Mutating an antibody Fv against MiaA

The target was tRNA (adenosine(37)-N6)-dimethylallyltransferase MiaA, from Gammaproteobacteria.

Target sequence: PKAIFLMGPTASGKTALAIELRKILPVELISVDSARIYKGMDIGTAKPNAEELLAAPHRLLDIRDPSQAYSAADFRRDALAEMADITAAGRIPLLVGGTMLYFKALLEGLSPLP

Starting Fv, with each chain numbered sequentially: VH: QVQLKESGPGLVAPSQSLSITCTVSGFSLTDYEVNWVRQPPGKGLEWLGMILADGLTFYNSALKSRLSISKDNSKSQVFLKMNSLHTDDTARYYCARSWSNYLAYWGQGTTLTVSS VL: DIQMTQSPASLSASVGETVTITCRASGNVGDNLAWYQQKQGKSPQLLVYYANNLEDGVPSRFSGSGSGTQYSLKINSLQPEDFGSYYCQHAYDVPFTFGGGTKLEIK

Folding the sequences together gives this model.
């Protein structure tokens, strides 16, 4: 199954690029960001604004109350589920974000060691 | 009441191996990752590695060849093993549970002295 | 690996003064930056997460700021309990490297 990984630090222009990719490929966006998981943590997290979210909805954005813990293992579980759903719908998962531990945890789950 | 407590041998000879145990309570190791950090006397903090809830591990690249982290979920224990000890491995060793990758809960630490 | 350069290494200040500690990352950490306080003989305690968010229970005289590669911790109106060591740490990618620390001593 295909997936696209758009990785880089916060404020590197990844959201704008993802919006442009959505115009030419049947992608669905998955947020890979430990700060953006939390509802209401908008200052200093560079979350997409309302106009950007209308243009490119993100999965796994604003899914936790800040009082709830969210681990790298939680992310791997949730991201694999979202990727399976997107693929089953005939679309391409586009993973966008800046939390490199989360990308590493996900990739280790998809590519067993030799 | 999240708690972590380290226990270890205290004194070990150079070239020997170390095993330090972190015993946790107030949370399940199947839900949270645990990190290891050390602090040599009078010096700063050094991140050693971590074990995720599902068992995946990551290590400090400088120590990776000598370091192994494992756990026993049913005993609520995480283990740090370090081989080929040197005197500069003398430090206080901490385990810590993260909240969103930030180390919000720390054990009290246990001192390891490496001396002949 | 991303290295964290923390300055100053030590700092003397009087109760009531305002101090600033800085931390520079060798690569962009995207606001994935924490500050810890360690009092003599004690374990470190989280003060600030995501560059500028205070952990519950931390007095409002503490504040974090910065972005990209440059971050600061500011302590307004120092109190006796604020003396000790302070460490930054990035949480962007493993290894989660700490700064070298800043020892804050009473003048």
């Amino acid at each position: 199954p295909k997936a696209i990984f758009l990785m880089g630090p916060t404020a590197s222009g990844k959201t704008a690029l993802a919006i442009e990719l959505r115009k030419i490929l049947p992608v669905e966006l998955i947020s890979v960001d430990s700060a953006r998981i939390y509802k209401g943590m908008d200052i200093g997290t560079a979350k997409p604004n309302a106009e950007e979210l209308l243009a490119a909805p993100h999965r796994l954005l604003d899914i936790r109350d800040p009082s709830q813990a969210y681990s790298a293992a939680d992310f791997r579980r949730d991201a694999l589920a979202e990727m399976a759903d997107i693929t089953a719908a005939g679309r391409i998962p586009l993973l966008v974000g800046g939390t490199m531990l989360y990308f590493k945890a996900l990739l280790e789950g998809l590519s067993p060691l030799p | 009441q999240v708690q972590l407590k380290e226990s270890g041998p205290g004194l070990v000879a150079p070239s020997q191996s170390l095993s330090i145990t972190c015993t946790v309570s107030g949370f399940s190791l199947t839900d949270y990752e645990v990190n290891w950090v050390r602090q040599p006397p009078g010096k700063g903090l050094e991140w050693l590695g971590m074990i995720l809830a599902d068992g995946l591990t990551f290590y400090n690249s400088a120590l990776k060849s000598r370091l192994s982290i494992s756990k026993d979920n049913s005993k609520s224990q995480v283990f740090l093993k370090m081989n080929s000890l040197h005197t500069d491995d003398t430090a206080r060793y901490y385990c810590a549970r993260s909240w969103s990758n930030y180390l919000a809960y720390w054990g009290q630490g246990t001192t390891l002295t490496v001396s002949s | 690996d991303i290295q964290m350069t923390q300055s100053p290494a030590s700092l003397s200040a009087s109760v009531g003064e305002t101090v600033t500690i800085t931390c520079r990352a060798s690569g962009n950490v995207g606001d994935n930056l924490a500050w810890y306080q360690q009092k003599q003989g004690k374990s470190p305690q989280l003060l600030v997460y995501y560059a500028n968010n205070l952990e519950d229970g931390v007095p409002s005289r503490f504040s974090g700021s910065g972005s990209g590669t440059q971050y600061s911790l500011k302590i307004n109106s120092l109190q006796p309990e604020d003396f000790g060591s302070y460490y930054c740490q990035h949480a962007y990618d493993v290894p989660f490297t700490f700064g070298g620390g800043t020892k804050l001593e009473i003048k």

All structures and binding outcomes here were predicted by computation, and none was measured.

Step 1. Heavy-chain serine 100 was changed to histidine and light-chain tyrosine 92 to aspartate. Ser100, in CDR-H3, had hydrogen-bonded to the backbone of target Ser34. Tyr92, in CDR-L3, had packed against target Pro9, Gly98 and Met100 and made a backbone-to-backbone hydrogen bond with Met100. Predicted binding was on par with the baseline, the best design so far, and neither mutation was kept. His100 lay against target Tyr38 and Pro66, hydrogen-bonding to Tyr38 and the Pro66 backbone. Asp92 lost the ring's packing but bonded through its backbone to target Met100 and Leu101, while light-chain Gly30 lost its bond to target Thr10. Gains and losses may have cancelled.

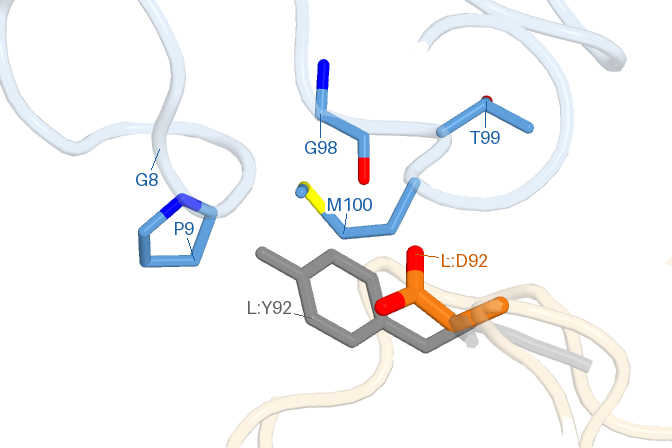
Light-chain tyrosine 92 to aspartate, with the old side chain in gray, the new one in orange and target residues, including Pro9, Gly98 and Met100, in blue. Each close-up shows one of several predicted models, with close polar atoms joined by dashes; the description keeps to bonds found in a majority of the models.

Step 2. Heavy-chain phenylalanine 58 was changed to tyrosine and light-chain tyrosine 92 to histidine. Phe58, in CDR-H2, had rested on Leu101 and Lys104 of a target helix, and Tyr92 on target Pro9, Gly98 and Met100. The variant was a weaker predicted hit than the baseline and was dropped. It could not be placed reliably on the target, so there were no contacts to explain the result or to assign it to either mutation.

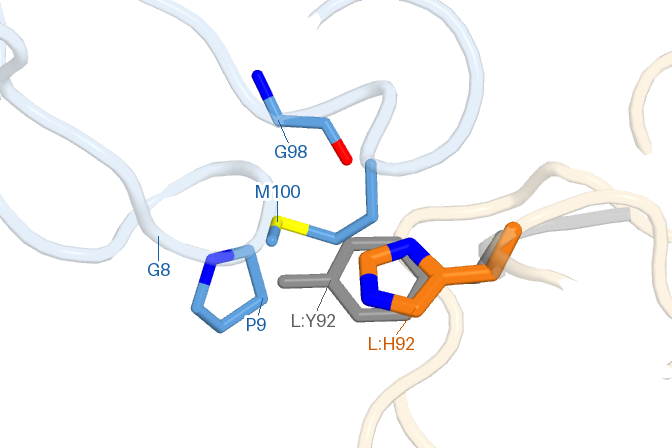
Light-chain tyrosine 92 to histidine, near target Pro9, Gly98 and Met100.

Step 3. Light-chain glycine 30, in CDR-L1, was changed to alanine. Its backbone had hydrogen-bonded to Thr10 in a target loop. Modelled binding dropped, and the glycine stayed. The position of the bound antibody became uncertain. Glycine allows backbone angles and close approaches that even a methyl group hinders, which may have mattered here.

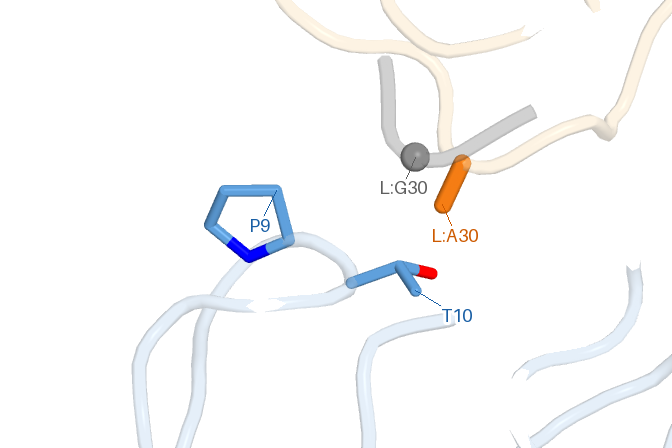
Light-chain glycine 30 to alanine, near target Pro9 and Thr10.

Step 4. Heavy-chain serine 100 was changed to histidine and light-chain tyrosine 92 to asparagine. Ser100 had bonded to the target Ser34 backbone, and Tyr92 had covered target Pro9, Gly98 and Met100. The pair was expected to make binding tighter and became the baseline. His100 engaged target Tyr38 and Pro66 as in step 1, heavy-chain Trp99 gained packing on target Ser67 and Gln68, and the bond from light-chain Gly30 to target Thr10 was again lost. Asn92 made backbone bonds to target Met100 and Leu101 and also hydrogen-bonded to the Gly98 backbone. Only residue 92 distinguished this variant from that of step 1. The likely advantage was that an amide can donate a hydrogen bond to a backbone carbonyl, which a charged aspartate cannot.

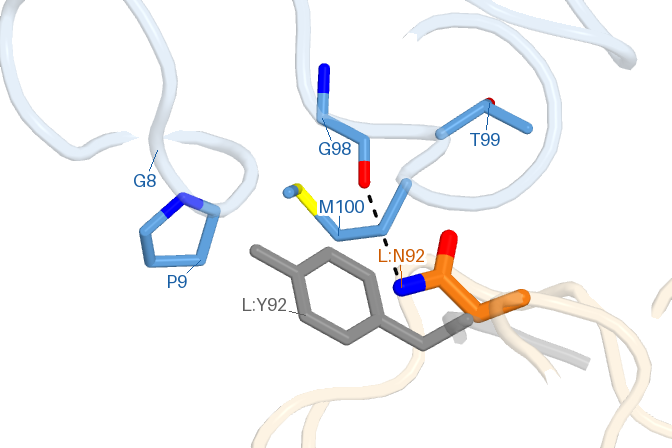
Light-chain tyrosine 92 to asparagine, near target Pro9, Gly98, Thr99 and Met100.

Step 5. Light-chain asparagine 32, in CDR-L1, was changed to glutamate. It had hydrogen-bonded to target Ser34. Predicted affinity was flagged as up, and the mutation was carried forward. Glu32 kept the bond to Ser34 and also bonded to and packed against target Thr99. The longer side chain probably let its carboxylate bridge these hydroxyl-bearing residues, outweighing losses that included the bond from light-chain Tyr50 to the target Ser34 side chain.

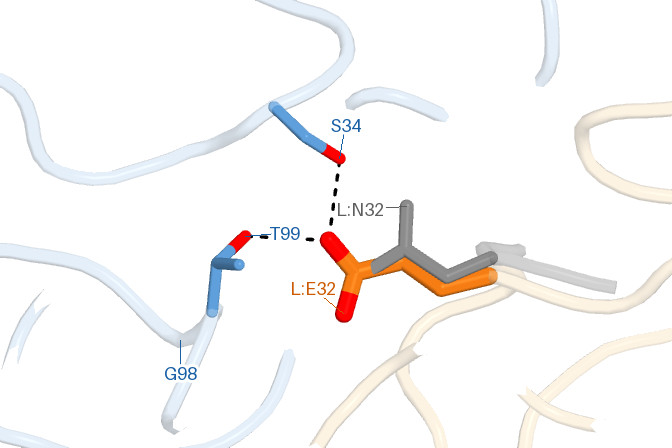
Light-chain asparagine 32 to glutamate, near target Ser34, Gly98 and Thr99.

Step 6. Heavy-chain tryptophan 99 was changed to phenylalanine and light-chain asparagine 52 to serine. Trp99, in CDR-H3, had lain along the target loop of Ser67, Gln68 and Ala69, while Asn52, in CDR-L2, had only grazed target Ile43. The pair was annotated as affinity-neutral in the prediction and was not kept. Phe99 covered the same loop residues, and Ser52 made no lasting contact. A smaller hydrophobic ring apparently sufficed on this loop.

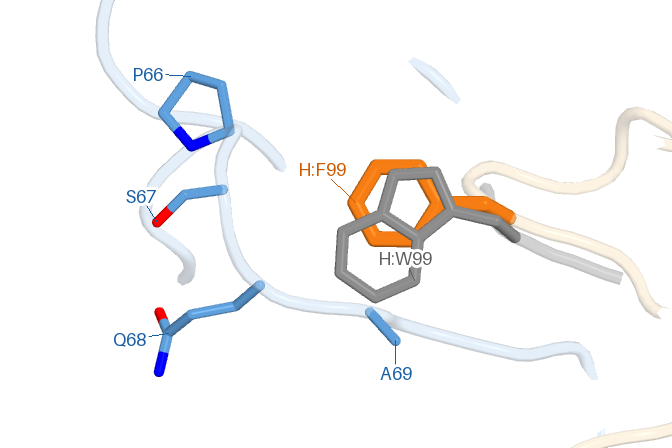
Heavy-chain tryptophan 99 to phenylalanine, near target Ser67, Gln68 and Ala69.

Step 7. Heavy-chain glutamate 33 was changed to arginine and heavy-chain asparagine 101 to valine. Glu33, in CDR-H1, had lightly touched target Ser71 and Ala72, and Asn101, in CDR-H3, had hydrogen-bonded to target Tyr102. Predicted binding was far worse than that of the baseline, and both were discarded. No dependable bound arrangement emerged. Arginine reversed a charge and added bulk, while valine has no side-chain group for hydrogen bonding, so either could have been responsible.

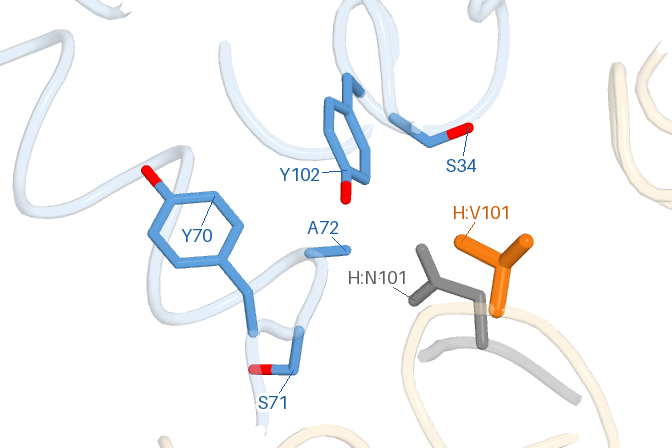
Heavy-chain asparagine 101 to valine, near target Ser34, Ser71, Ala72 and Tyr102.

Step 8. Heavy-chain tyrosine 102, in CDR-H3, was changed to alanine. It had made no consistent contact with the target. The variant was a stronger predicted hit and became the baseline. Ala102 made no steady contact either, but heavy-chain Asn101 switched its hydrogen bond from target Tyr102 to target Ser34, and light-chain Tyr50 regained its bond to Ser34. The effect was probably indirect, with removal of the ring letting nearby residues settle differently.

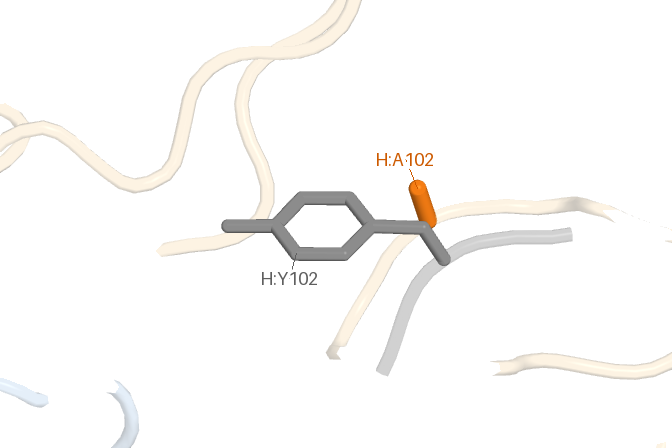
Heavy-chain tyrosine 102 to alanine, with no target residue close enough to be drawn.

Step 9. Heavy-chain tryptophan 99 was changed to leucine and light-chain asparagine 53 to lysine. Trp99 had spanned target Ser67 to Ala69, and Asn53, in CDR-L2, had brushed target Met41. Binding fell, according to the model, and the baseline stood. Lys53 packed on target Met41 and bonded to the Ile43 backbone, but Leu99 reached only Ala69. Heavy-chain His100 also lost its bond to target Tyr38 and its packing on Pro66. Poorer coverage of the loop was a plausible cause, although the mutations were not tested separately.

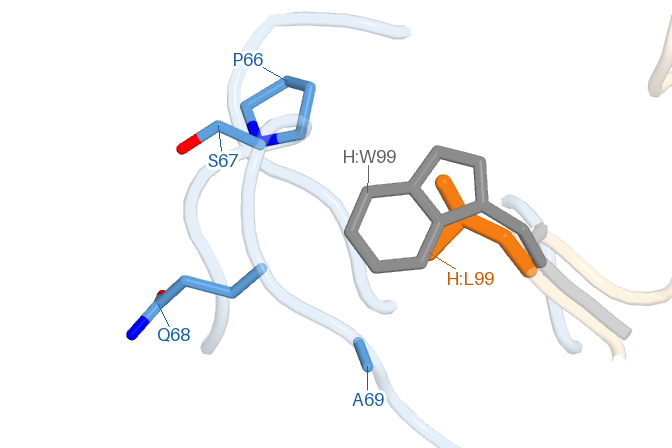
Heavy-chain tryptophan 99 to leucine, near target Ser67, Gln68 and Ala69.

Step 10. Light-chain asparagine 92 was changed to serine. It had hydrogen-bonded to the backbone of target Gly98, Met100 and Leu101. The mutation was expected to make binding weaker and was rejected. Ser92 retained only the backbone bond to Met100, and light-chain Asp93 stopped packing on target Lys104. Serine was probably too short to reach Gly98, in keeping with a role for the amide in step 4.

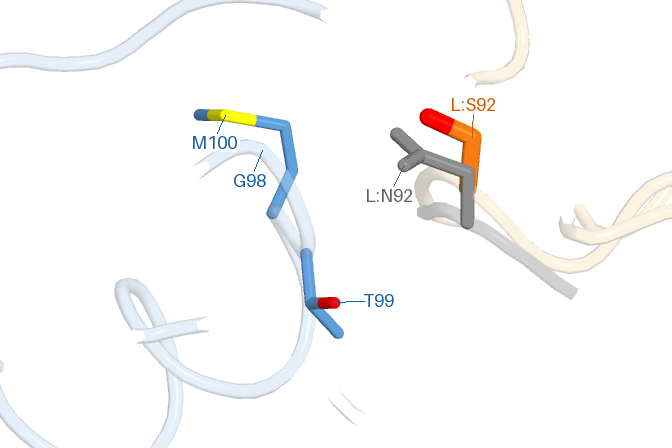
Light-chain asparagine 92 to serine, near target Gly98, Thr99 and Met100.

Step 11. Heavy-chain glutamate 33 was changed to serine and heavy-chain histidine 100 to phenylalanine. Glu33 had sat at the edge of target Ser71 and Ala72, and His100 had both packed against and hydrogen-bonded to target Tyr38 and Pro66. Predicted affinity was flagged as sharply down, and neither was kept. Phe100 preserved the packing but, lacking ring nitrogens, lost the hydrogen bonds. Ser33 only skimmed Ser71. The lost bonds may have contributed, but Glu33 had also been replaced in step 7 and may have mattered more than its light contacts suggested.

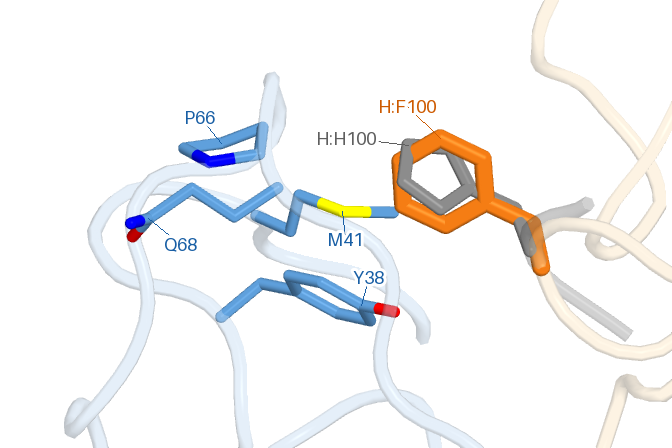
Heavy-chain histidine 100 to phenylalanine, near target Tyr38, Met41 and Pro66.

Step 12. Light-chain tyrosine 50 was changed to phenylalanine and light-chain alanine 91 to histidine. Tyr50, in CDR-L2, had packed on target Ser34, Ala35, Tyr38 and Met41 and hydrogen-bonded to Ser34. Ala91, in CDR-L3, had no stable target contact. The pair was predicted to be affinity-enhancing and became the baseline. Phe50 kept the packing without the hydrogen bonds, and His91 had no stable contact either. Heavy-chain Asn101 returned from target Ser34 to target Tyr102, and heavy-chain His100 lost its bond to target Tyr38 and its packing on Pro66. These contacts did not explain the gain, and neither mutation could be credited alone.

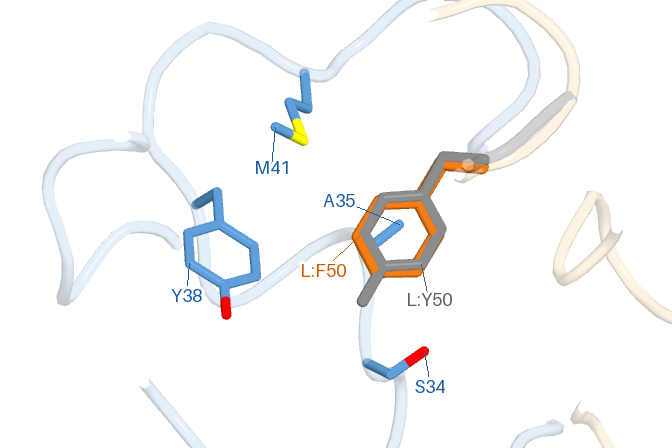
Light-chain tyrosine 50 to phenylalanine, near target Ser34, Ala35, Tyr38 and Met41.

Step 13. Heavy-chain leucine 56, in CDR-H2, was changed to isoleucine. It had packed against target Ala105 and Glu108. Modelled binding was on par with the baseline, so the leucine stayed. Ile56 kept Glu108 and traded Ala105 for target Arg76. This helical surface seemed to accept either shape of aliphatic side chain.

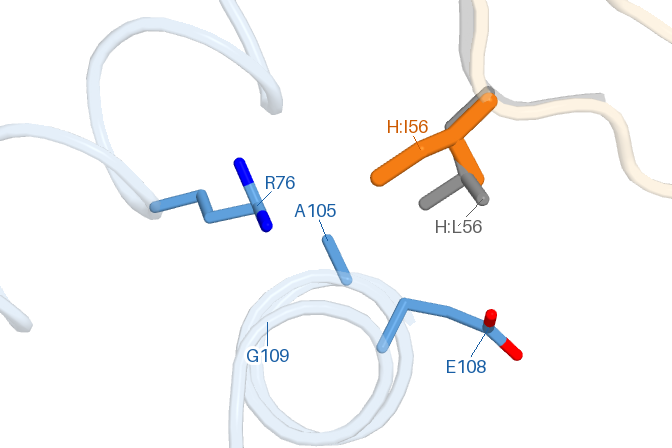
Heavy-chain leucine 56 to isoleucine, near target Arg76, Ala105 and Glu108.

Step 14. Heavy-chain tryptophan 99 was changed to tyrosine and light-chain glutamate 55 to alanine. Trp99 had covered target Ser67, Gln68 and Ala69, whereas Glu55, in CDR-L2, had no persistent target contact. The variant was a weaker predicted hit than the baseline and was set aside. Tyr99 bonded to the backbone of target Pro66 and Ser67 but packed only on Ala69. Heavy-chain His100 recovered the contacts lost in step 12. The added hydrogen bonds may not have repaid the lost packing, though an indirect effect of Ala55, also out of contact, remained possible.

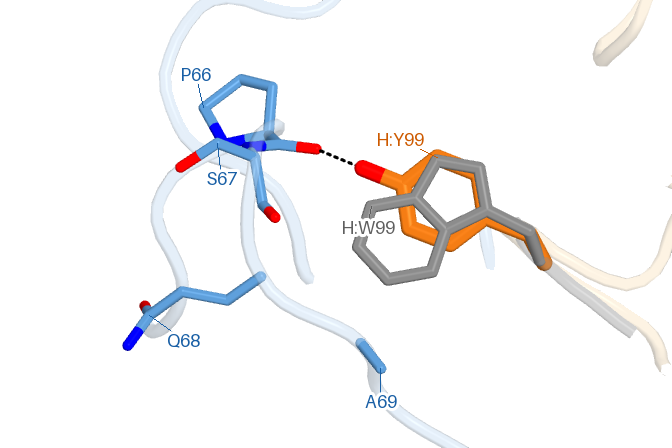
Heavy-chain tryptophan 99 to tyrosine, near target Pro66, Ser67, Gln68 and Ala69.

Step 15. Heavy-chain tryptophan 99 was changed to tyrosine and light-chain phenylalanine 50 to tyrosine. Trp99 had rested on target Ser67 to Ala69, and Phe50 on target Ser34, Ala35, Tyr38 and Met41. Binding dropped in the model, and the baseline was retained. Tyr99 bonded to the Ser67 backbone and again packed only on Ala69. Tyr50 restored hydrogen bonding to Ser34 but lost Tyr38. Both positions had exchanged packing for polar contacts, and the recurrence of Tyr99 from step 14 made it a suspect without clearing Tyr50.

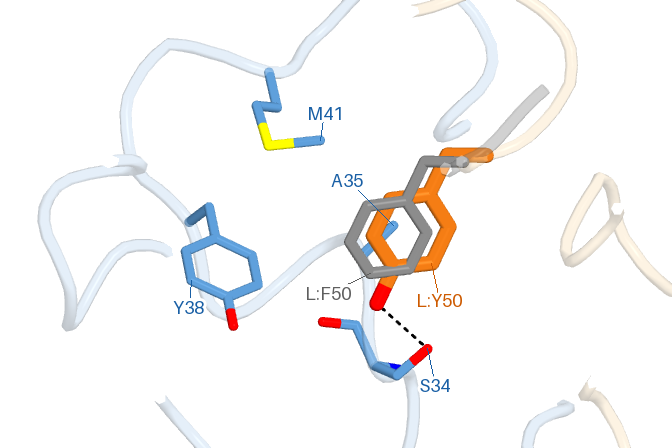
Light-chain phenylalanine 50 to tyrosine, near target Ser34, Ala35, Tyr38 and Met41.

Step 16. Light-chain phenylalanine 50 was changed to leucine. Its ring had lain across target Ser34, Ala35, Tyr38 and Met41. The mutation was expected to weaken binding and was not kept. Leu50 touched only Ala35, and light-chain Tyr49 lost target Met41, although heavy-chain His100 regained contacts with target Tyr38 and Pro66. The patch probably needed the breadth of an aromatic ring.

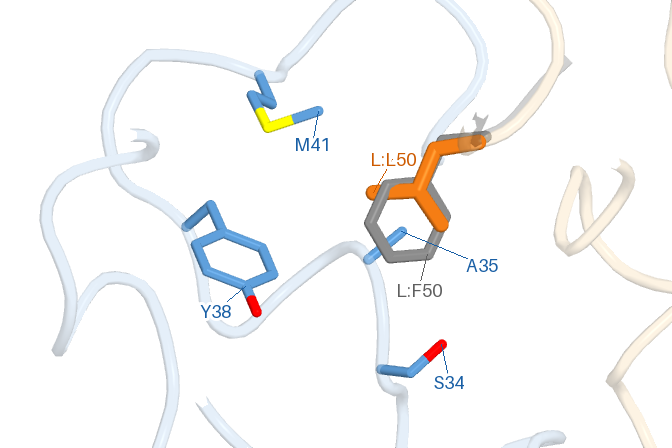
Light-chain phenylalanine 50 to leucine, near target Ser34, Ala35, Tyr38 and Met41.

The best design was the baseline set in step 12, which had a confidently modelled interface and far better predicted binding than the start. It carried heavy-chain His100 and Ala102 and light-chain Glu32, Phe50, His91 and Asn92.

Final Fv: VH: QVQLKESGPGLVAPSQSLSITCTVSGFSLTDYEVNWVRQPPGKGLEWLGMILADGLTFYNSALKSRLSISKDNSKSQVFLKMNSLHTDDTARYYCARSWHNALAYWGQGTTLTVSS VL: DIQMTQSPASLSASVGETVTITCRASGNVGDELAWYQQKQGKSPQLLVYFANNLEDGVPSRFSGSGSGTQYSLKINSLQPEDFGSYYCQHHNDVPFTFGGGTKLEIK

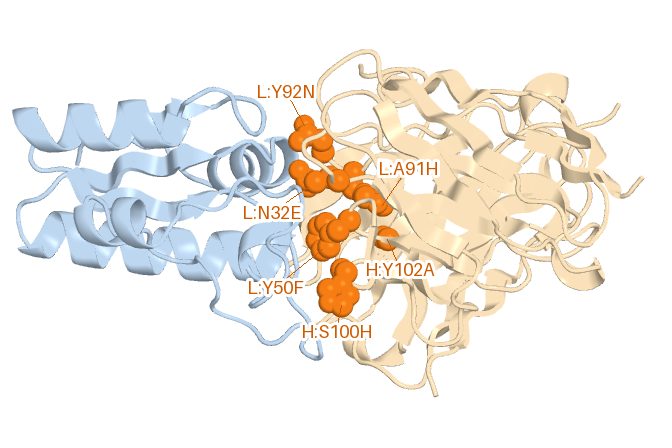
The whole final complex, with the target in pale blue, the antibody in pale orange and the side chains that differ from the start as orange spheres.

Against MiaA, the predictions favored well-placed polar groups around target Gly98 to Leu101: an amide at light-chain 92 for the backbone, and a glutamate at light-chain 32 linking target Thr99 and Ser34. They favored hydrophobic rings elsewhere, with phenylalanine at light-chain 50 over target Ala35, Tyr38 and Met41, and tryptophan or phenylalanine at heavy-chain 99 along target Ser67 to Ala69. The best design also had heavy-chain His100 bonded to the target Pro66 backbone, heavy-chain Asn101 bonded to target Tyr102, and a small residue at heavy-chain 102.

On the target's helices, leucine or isoleucine suited heavy-chain 56, and heavy-chain Phe58 and light-chain Phe96 packed on target Leu101. Salt bridges joined heavy-chain Asp54 to target Arg76 and light-chain Asp93 to target Lys104, though neither was tested by mutation.

The predictions argued against alanine at light-chain 30, serine at light-chain 92 and leucine at light-chain 50. With less certainty, because these came paired with other mutations, they disfavored leucine or tyrosine at heavy-chain 99 and replacing heavy-chain Glu33, His100 or Asn101. Extra hydrogen bonds were not enough to improve predicted binding where a ring's packing was lost at heavy-chain 99.